# Minibinder swaps against the general stress protein 17M-like domain-containing protein

The target is the general stress protein 17M-like domain-containing protein from Eubacteriales.

Target sequence: MAKKIKEIDTVEDLEKLIKKSHKKPVFIFKHDVAKQESEDVFQQYKDFIEENEEDIMSTVVYVREDMEVSDAVEELLEVNHDTPQIILVIEAEVAWDESGNGITTDQLLEVVSEFVGF

Starting binder sequence: SREAFFEGANASFFRILALLKEGRADEAEEVLESLLRRLTAFYLASGSEEMVKRFKWFLKIFKRKFRKKVEAMGLDQEDGRRLEGLVEEVYEAL

All structures and binding changes here come from a computational model, and none is measured.

## F58K

Binder Phe58, on helix 3, rests against target Phe118. F58K appears to impair predicted binding to the target. The candidate cannot be placed reliably, so its contacts are unknown. A charged lysine is probably a poor substitute for a ring beside an aromatic partner.

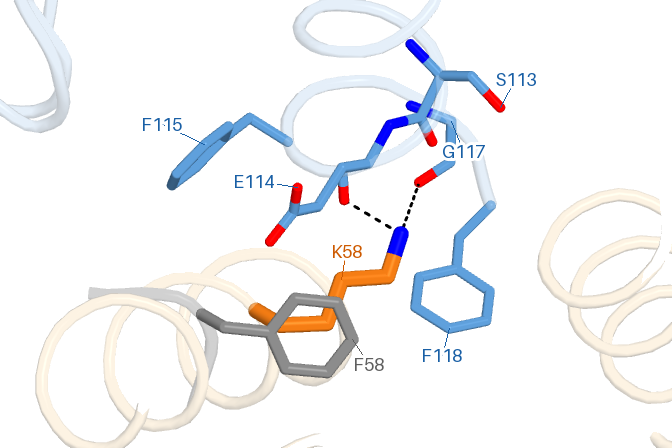
F58K near target Ser113, Glu114, Phe115, Gly117 and Phe118, with the old side chain gray, the new one orange and target residues blue. Throughout, dashed lines are the polar contacts of just the one model drawn; only those that persist from model to model count as bonds in the text.

## R64F

Binder Arg64, on helix 3, forms a salt bridge with Glu91 in a target loop. The R64F variant is predicted to bind worse. No dependable structure emerges, but phenylalanine has no charge to offer the glutamate, which may explain the loss.

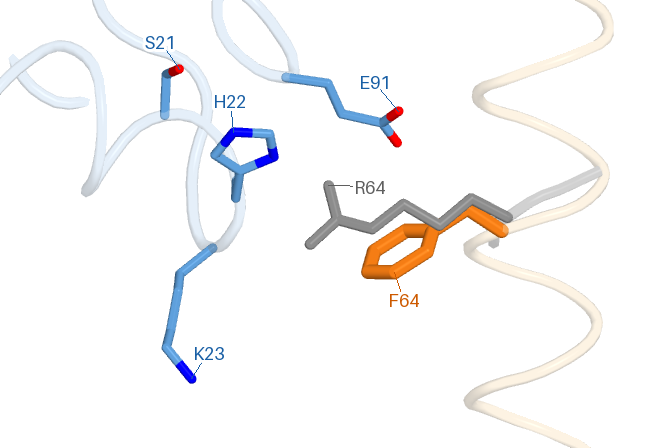
R64F near target Ser21, His22, Lys23 and Glu91.

## R54V

Binder Arg54, also on helix 3, forms a salt bridge with Glu114 and lies against Phe115, both in a target helix. The swap is R54V, and the predicted outcome is a steep decline in binding. The binder's placement is uncertain. Valine lacks both the charge and the reach that likely let arginine serve these partners.

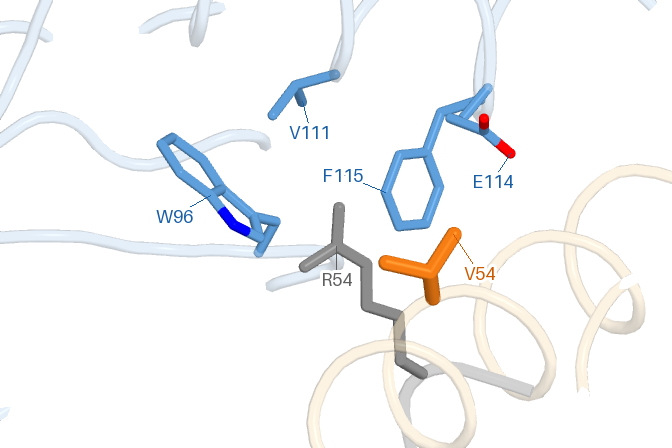
R54V near target Trp96, Val111, Glu114 and Phe115.

## F6R

On binder helix 1, Phe6 leans on target Glu114. Modelling F6R suggests poorer binding, with no trustworthy pose. Although arginine could in principle pair with the glutamate, this position seems to prefer a broad nonpolar face.

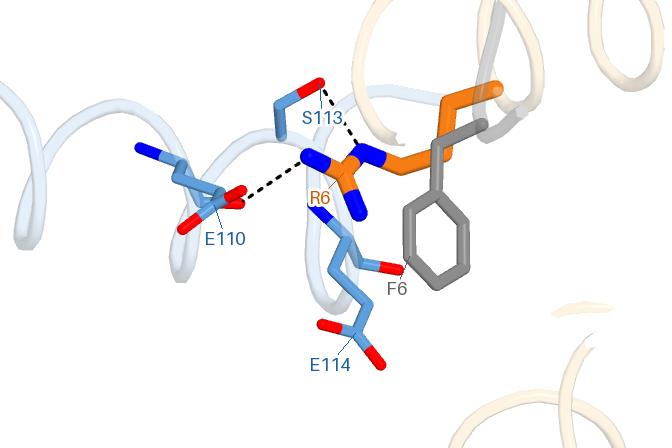
F6R near target Glu110, Ser113 and Glu114.

## R54I

Isoleucine replaces binder Arg54, the partner of target Glu114 and Phe115. Predicted binding under R54I is severely impaired. The new contacts are unresolved, but together with valine this suggests that a branched hydrophobic side chain cannot replace the long, charged one.

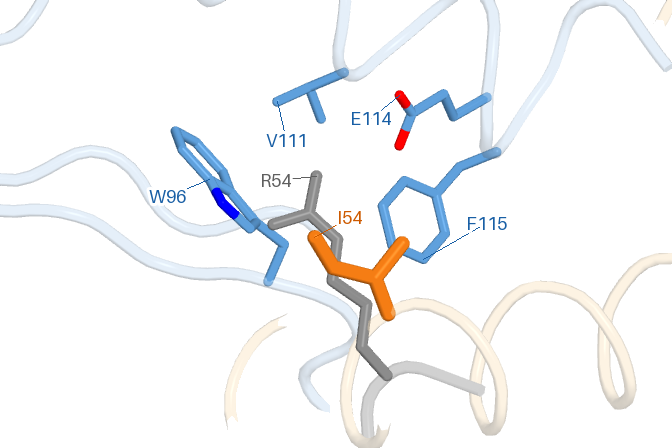
R54I near target Trp96, Val111, Glu114 and Phe115.

## R64Y

Tyrosine replaces binder Arg64, which pairs with target Glu91. Once R64Y is introduced, the modelled interaction weakens, and the starting design remains the current lead. The geometry is again unsettled. Both rings tried here remove the positive charge, and a hydroxyl apparently does not compensate.

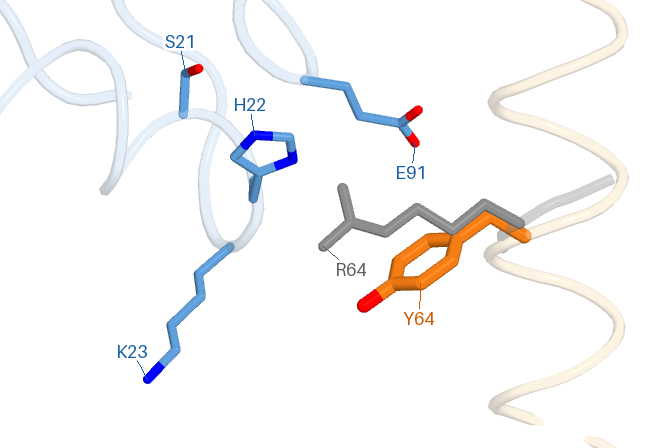
R64Y near target Ser21, His22, Lys23 and Glu91.

## W57M

Binder Trp57, on helix 3, covers target strand residues Ile90, Glu93, Val94 and Ala95, and hydrogen bonds to the Val94 backbone. W57M appears to improve predicted binding greatly, and this candidate becomes the current lead.

Of those partners, Met57 keeps only Glu93 and Ala95. Elsewhere, binder Asn10 reaches target Gly117, binder Phe14 meets target Phe118, and binder Arg64 adds a salt bridge to target Glu93, while binder Lys65 loses its hydrogen bond to the target's Val116 backbone. A slimmer, flexible side chain may let the surrounding interface settle better.

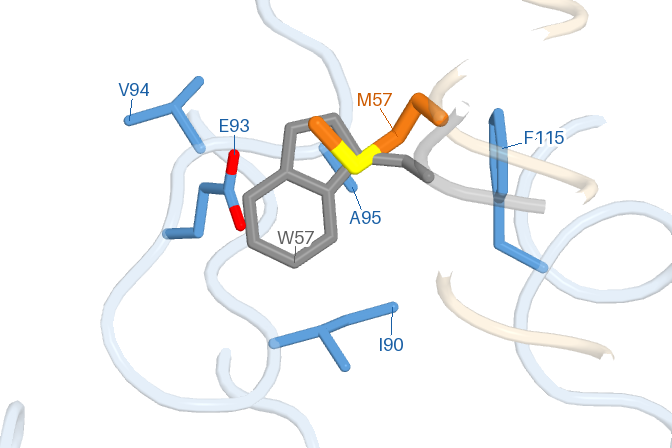
W57M near target Ile90, Glu93, Val94, Ala95 and Phe115.

## F6K

In the current lead, binder Phe6 still rests on target Glu114. The F6K variant is predicted to bind much worse.

Lys6 keeps that contact without forming a salt bridge, and binder Met57 gains target Phe115. However, binder Asn10, Phe14 and Phe58 lose target Gly117, Phe118 and Glu114, respectively. Given the arginine result too, the ring probably helps seat the binder in a way that flexible, charged chains cannot.

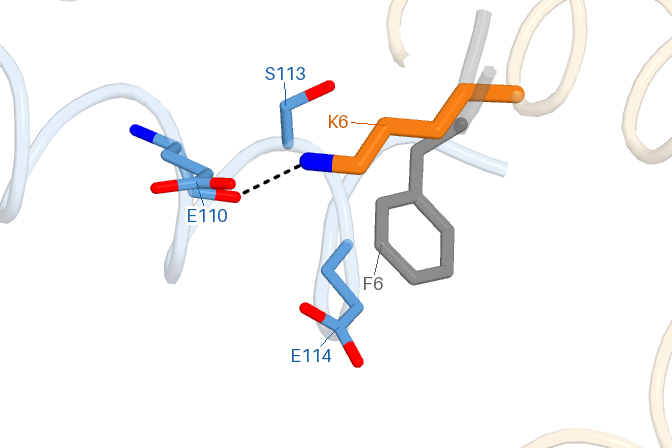
F6K near target Glu110, Ser113 and Glu114.

## M57F

Binder Met57 touches target Glu93 and Ala95. The swap is M57F, and the computed outcome is a decline in binding. Phe57 keeps both partners and adds target Ile90 and Phe115, but binder Ile61 loses its own contact with Phe115. As with tryptophan, a rigid ring may gain local packing at its neighbours' expense.

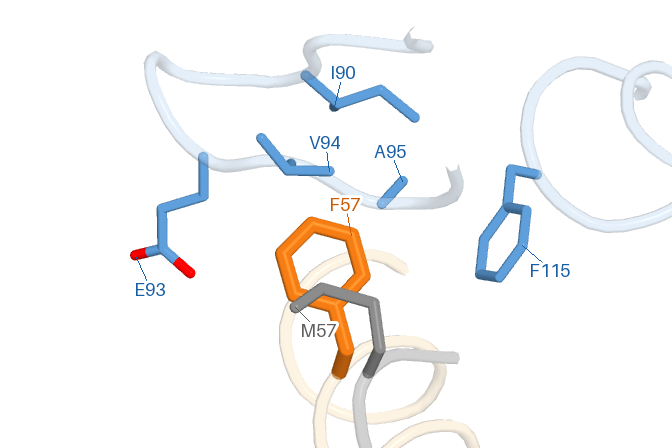
M57F near target Ile90, Glu93, Val94, Ala95 and Phe115.

## K65D

Binder Lys65, on helix 3, lies along target Phe118 and hydrogen bonds to its backbone. Modelling K65D suggests far poorer binding.

Asp65 still touches Phe118, but the hydrogen bond is gone. Binder Asn10 loses target Gly117 and Phe118, while binder Met57 gains target Phe115. Aspartate cannot donate that bond, and the acidic end of the target chain may repel it.

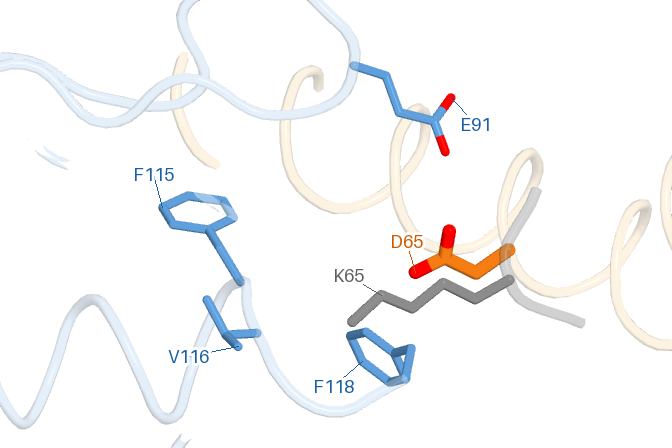
K65D near target Glu91, Phe115, Val116 and Phe118.

## F58Y

In the current lead, binder Phe58 sits among target Glu114, Phe115 and Phe118. Predicted binding under F58Y is improved, so the swap is carried forward with W57M. Tyr58 has the same partners, leaving the gain unexplained by contacts. Unlike lysine it preserves the ring, and its hydroxyl may suit the partly polar surroundings.

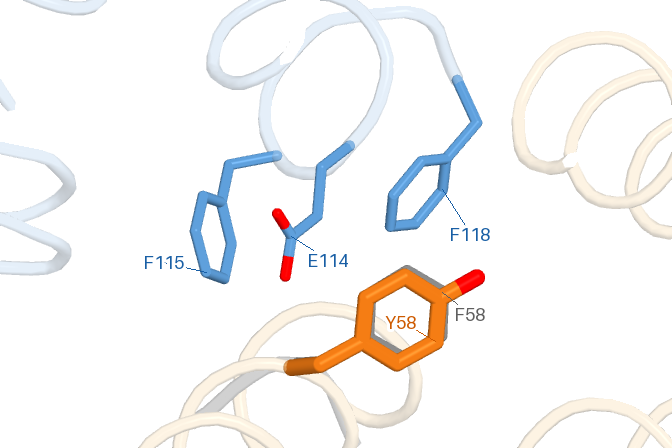
F58Y near target Glu114, Phe115 and Phe118.

## R15E

Binder Arg15, on helix 1, makes no consistent contact with the target. Once R15E is introduced, the modelled interaction persists essentially unaltered, and the swap is not kept. The glutamate is equally unengaged, which probably explains why reversing the charge matters little.

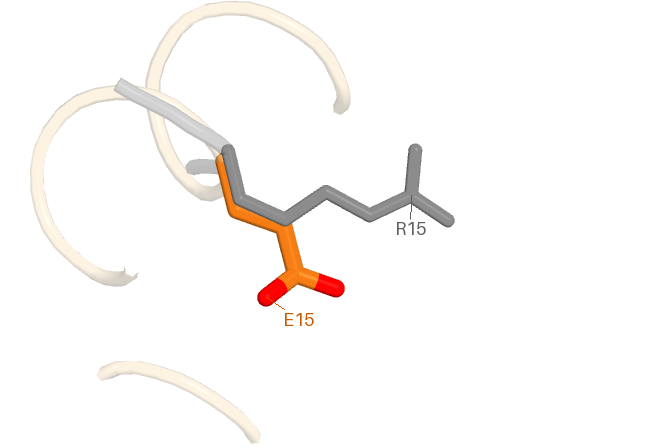
R15E, with no target residue close enough to draw.

## Q77E

Binder Gln77, on helix 4, has no regular partner on the target. Q77E appears to have no appreciable effect on predicted binding, and the current lead stands. The glutamate finds no partner either, so its charge likely lies too far away to matter.

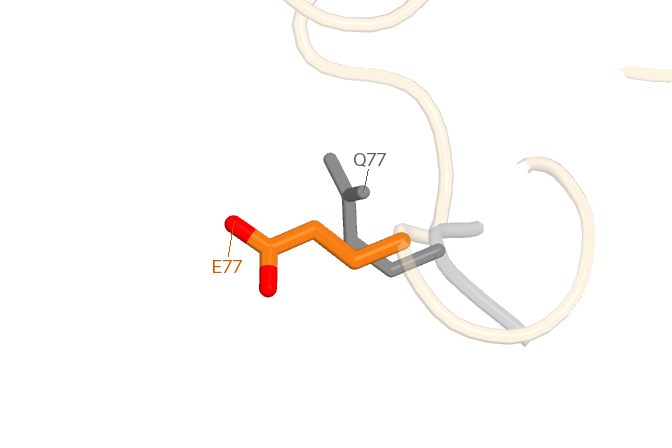
Q77E, with no target residue near enough to show.

## E7H

Binder Glu7, on helix 1, only grazes target Ser113. The E7H variant is predicted to bind about the same and is not kept. Histidine brushes Ser113 just as lightly, suggesting a peripheral position. Binder Met57 regains contact with target Glu93, without evident benefit.

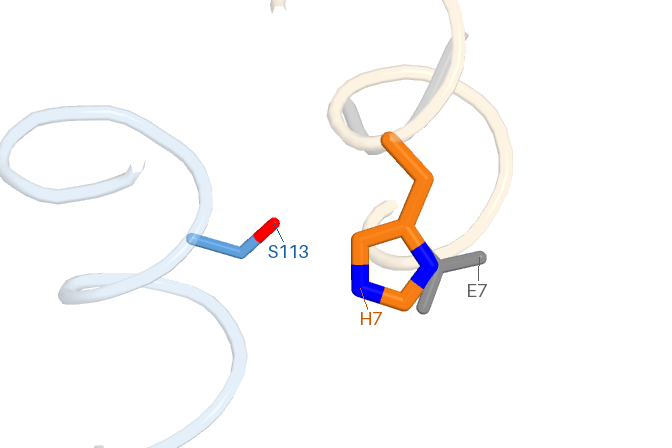
E7H near target Ser113.

## K65M

Binder Lys65 now hydrogen bonds to the backbones of target Phe115 and Phe118 while resting against the latter. The swap is K65M, and the predicted outcome is a decline in binding.

Met65 keeps the packing but neither bond. Binder Ile61 gains target Phe118, while binder Arg2 and Phe6 lose target Glu110 and Ser113, respectively. Methionine has a similar length, so this result and the aspartate one both point to lysine's charged tip as the missing feature.

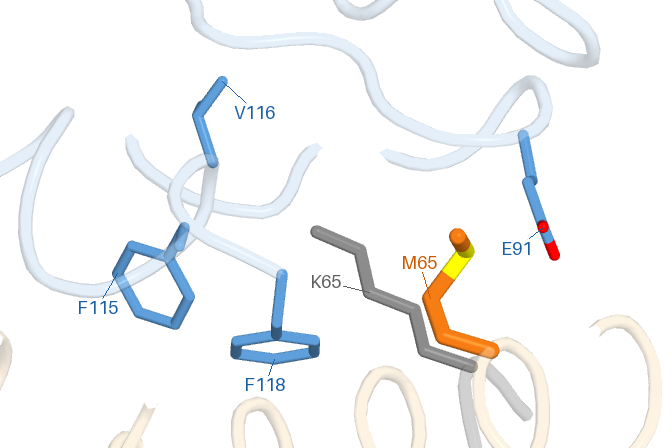
K65M near target Glu91, Phe115, Val116 and Phe118.

## F62V

Binder Phe62, on helix 3, also contacts target Phe118. Modelling F62V suggests roughly unchanged binding, and the current lead stays.

Val62 still touches Phe118, joined now by binder Leu17 and Lys69. Binder Tyr58 loses that contact, and binder Asn10 loses a hydrogen bond to the target's Gly117 backbone. These gains and losses may cancel.

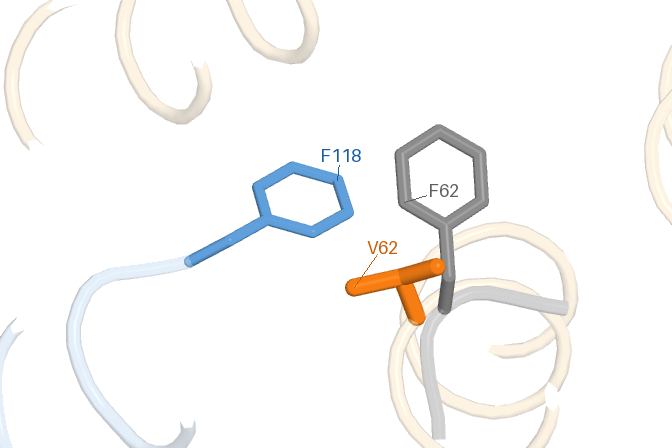
F62V near target Phe118.

## W57M+F58Y

The best design overall carries W57M+F58Y. It is predicted to bind far better than the start, and its interface is modelled with confidence.

Final binder sequence: SREAFFEGANASFFRILALLKEGRADEAEEVLESLLRRLTAFYLASGSEEMVKRFKMYLKIFKRKFRKKVEAMGLDQEDGRRLEGLVEEVYEAL

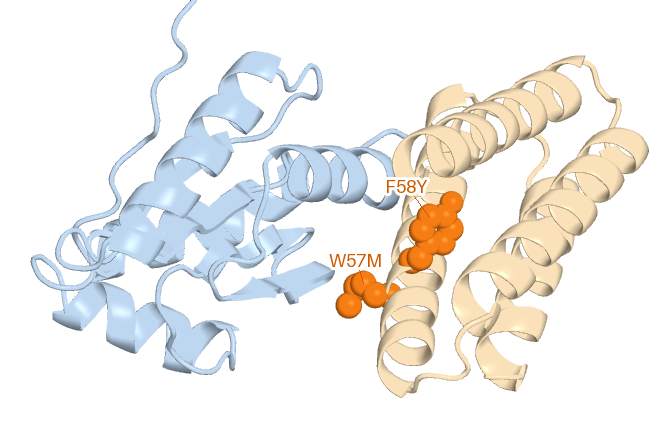
The whole final complex, with the target pale blue, the binder pale orange and the W57M+F58Y side chains as orange spheres.

## What this target wants from a binder

The predictions favor a binder that surrounds target Glu114, Phe115 and Phe118. Binder Arg2 and Arg54 form salt bridges with Glu114, and binder Tyr43 hydrogen bonds to it. Binder Ile61 rests on Phe115, while binder Asn10, Phe13, Phe14, Tyr58, Phe62 and Lys65 gather around Phe118. Alongside, binder Lys60, Arg64 and Lys68 pair with the acidic patch of target Glu91 and Glu93.

Among the binder positions varied, the predictions favor long, positive side chains at 54, 64 and 65, phenylalanine at 6, tyrosine at 58 and flexible methionine at 57. Position 62 accepts the smaller valine, and the peripheral swaps at 7, 15 and 77 change little.

They disfavor branched hydrophobic residues at 54, rings at 57 or 64, positive charge at 6 or 58, and loss of the hydrogen bond donor at 65, especially to an acid. Neither extra packing by one side chain nor a positive charge near a glutamate guarantees better predicted binding, so each swap is best judged across the whole interface.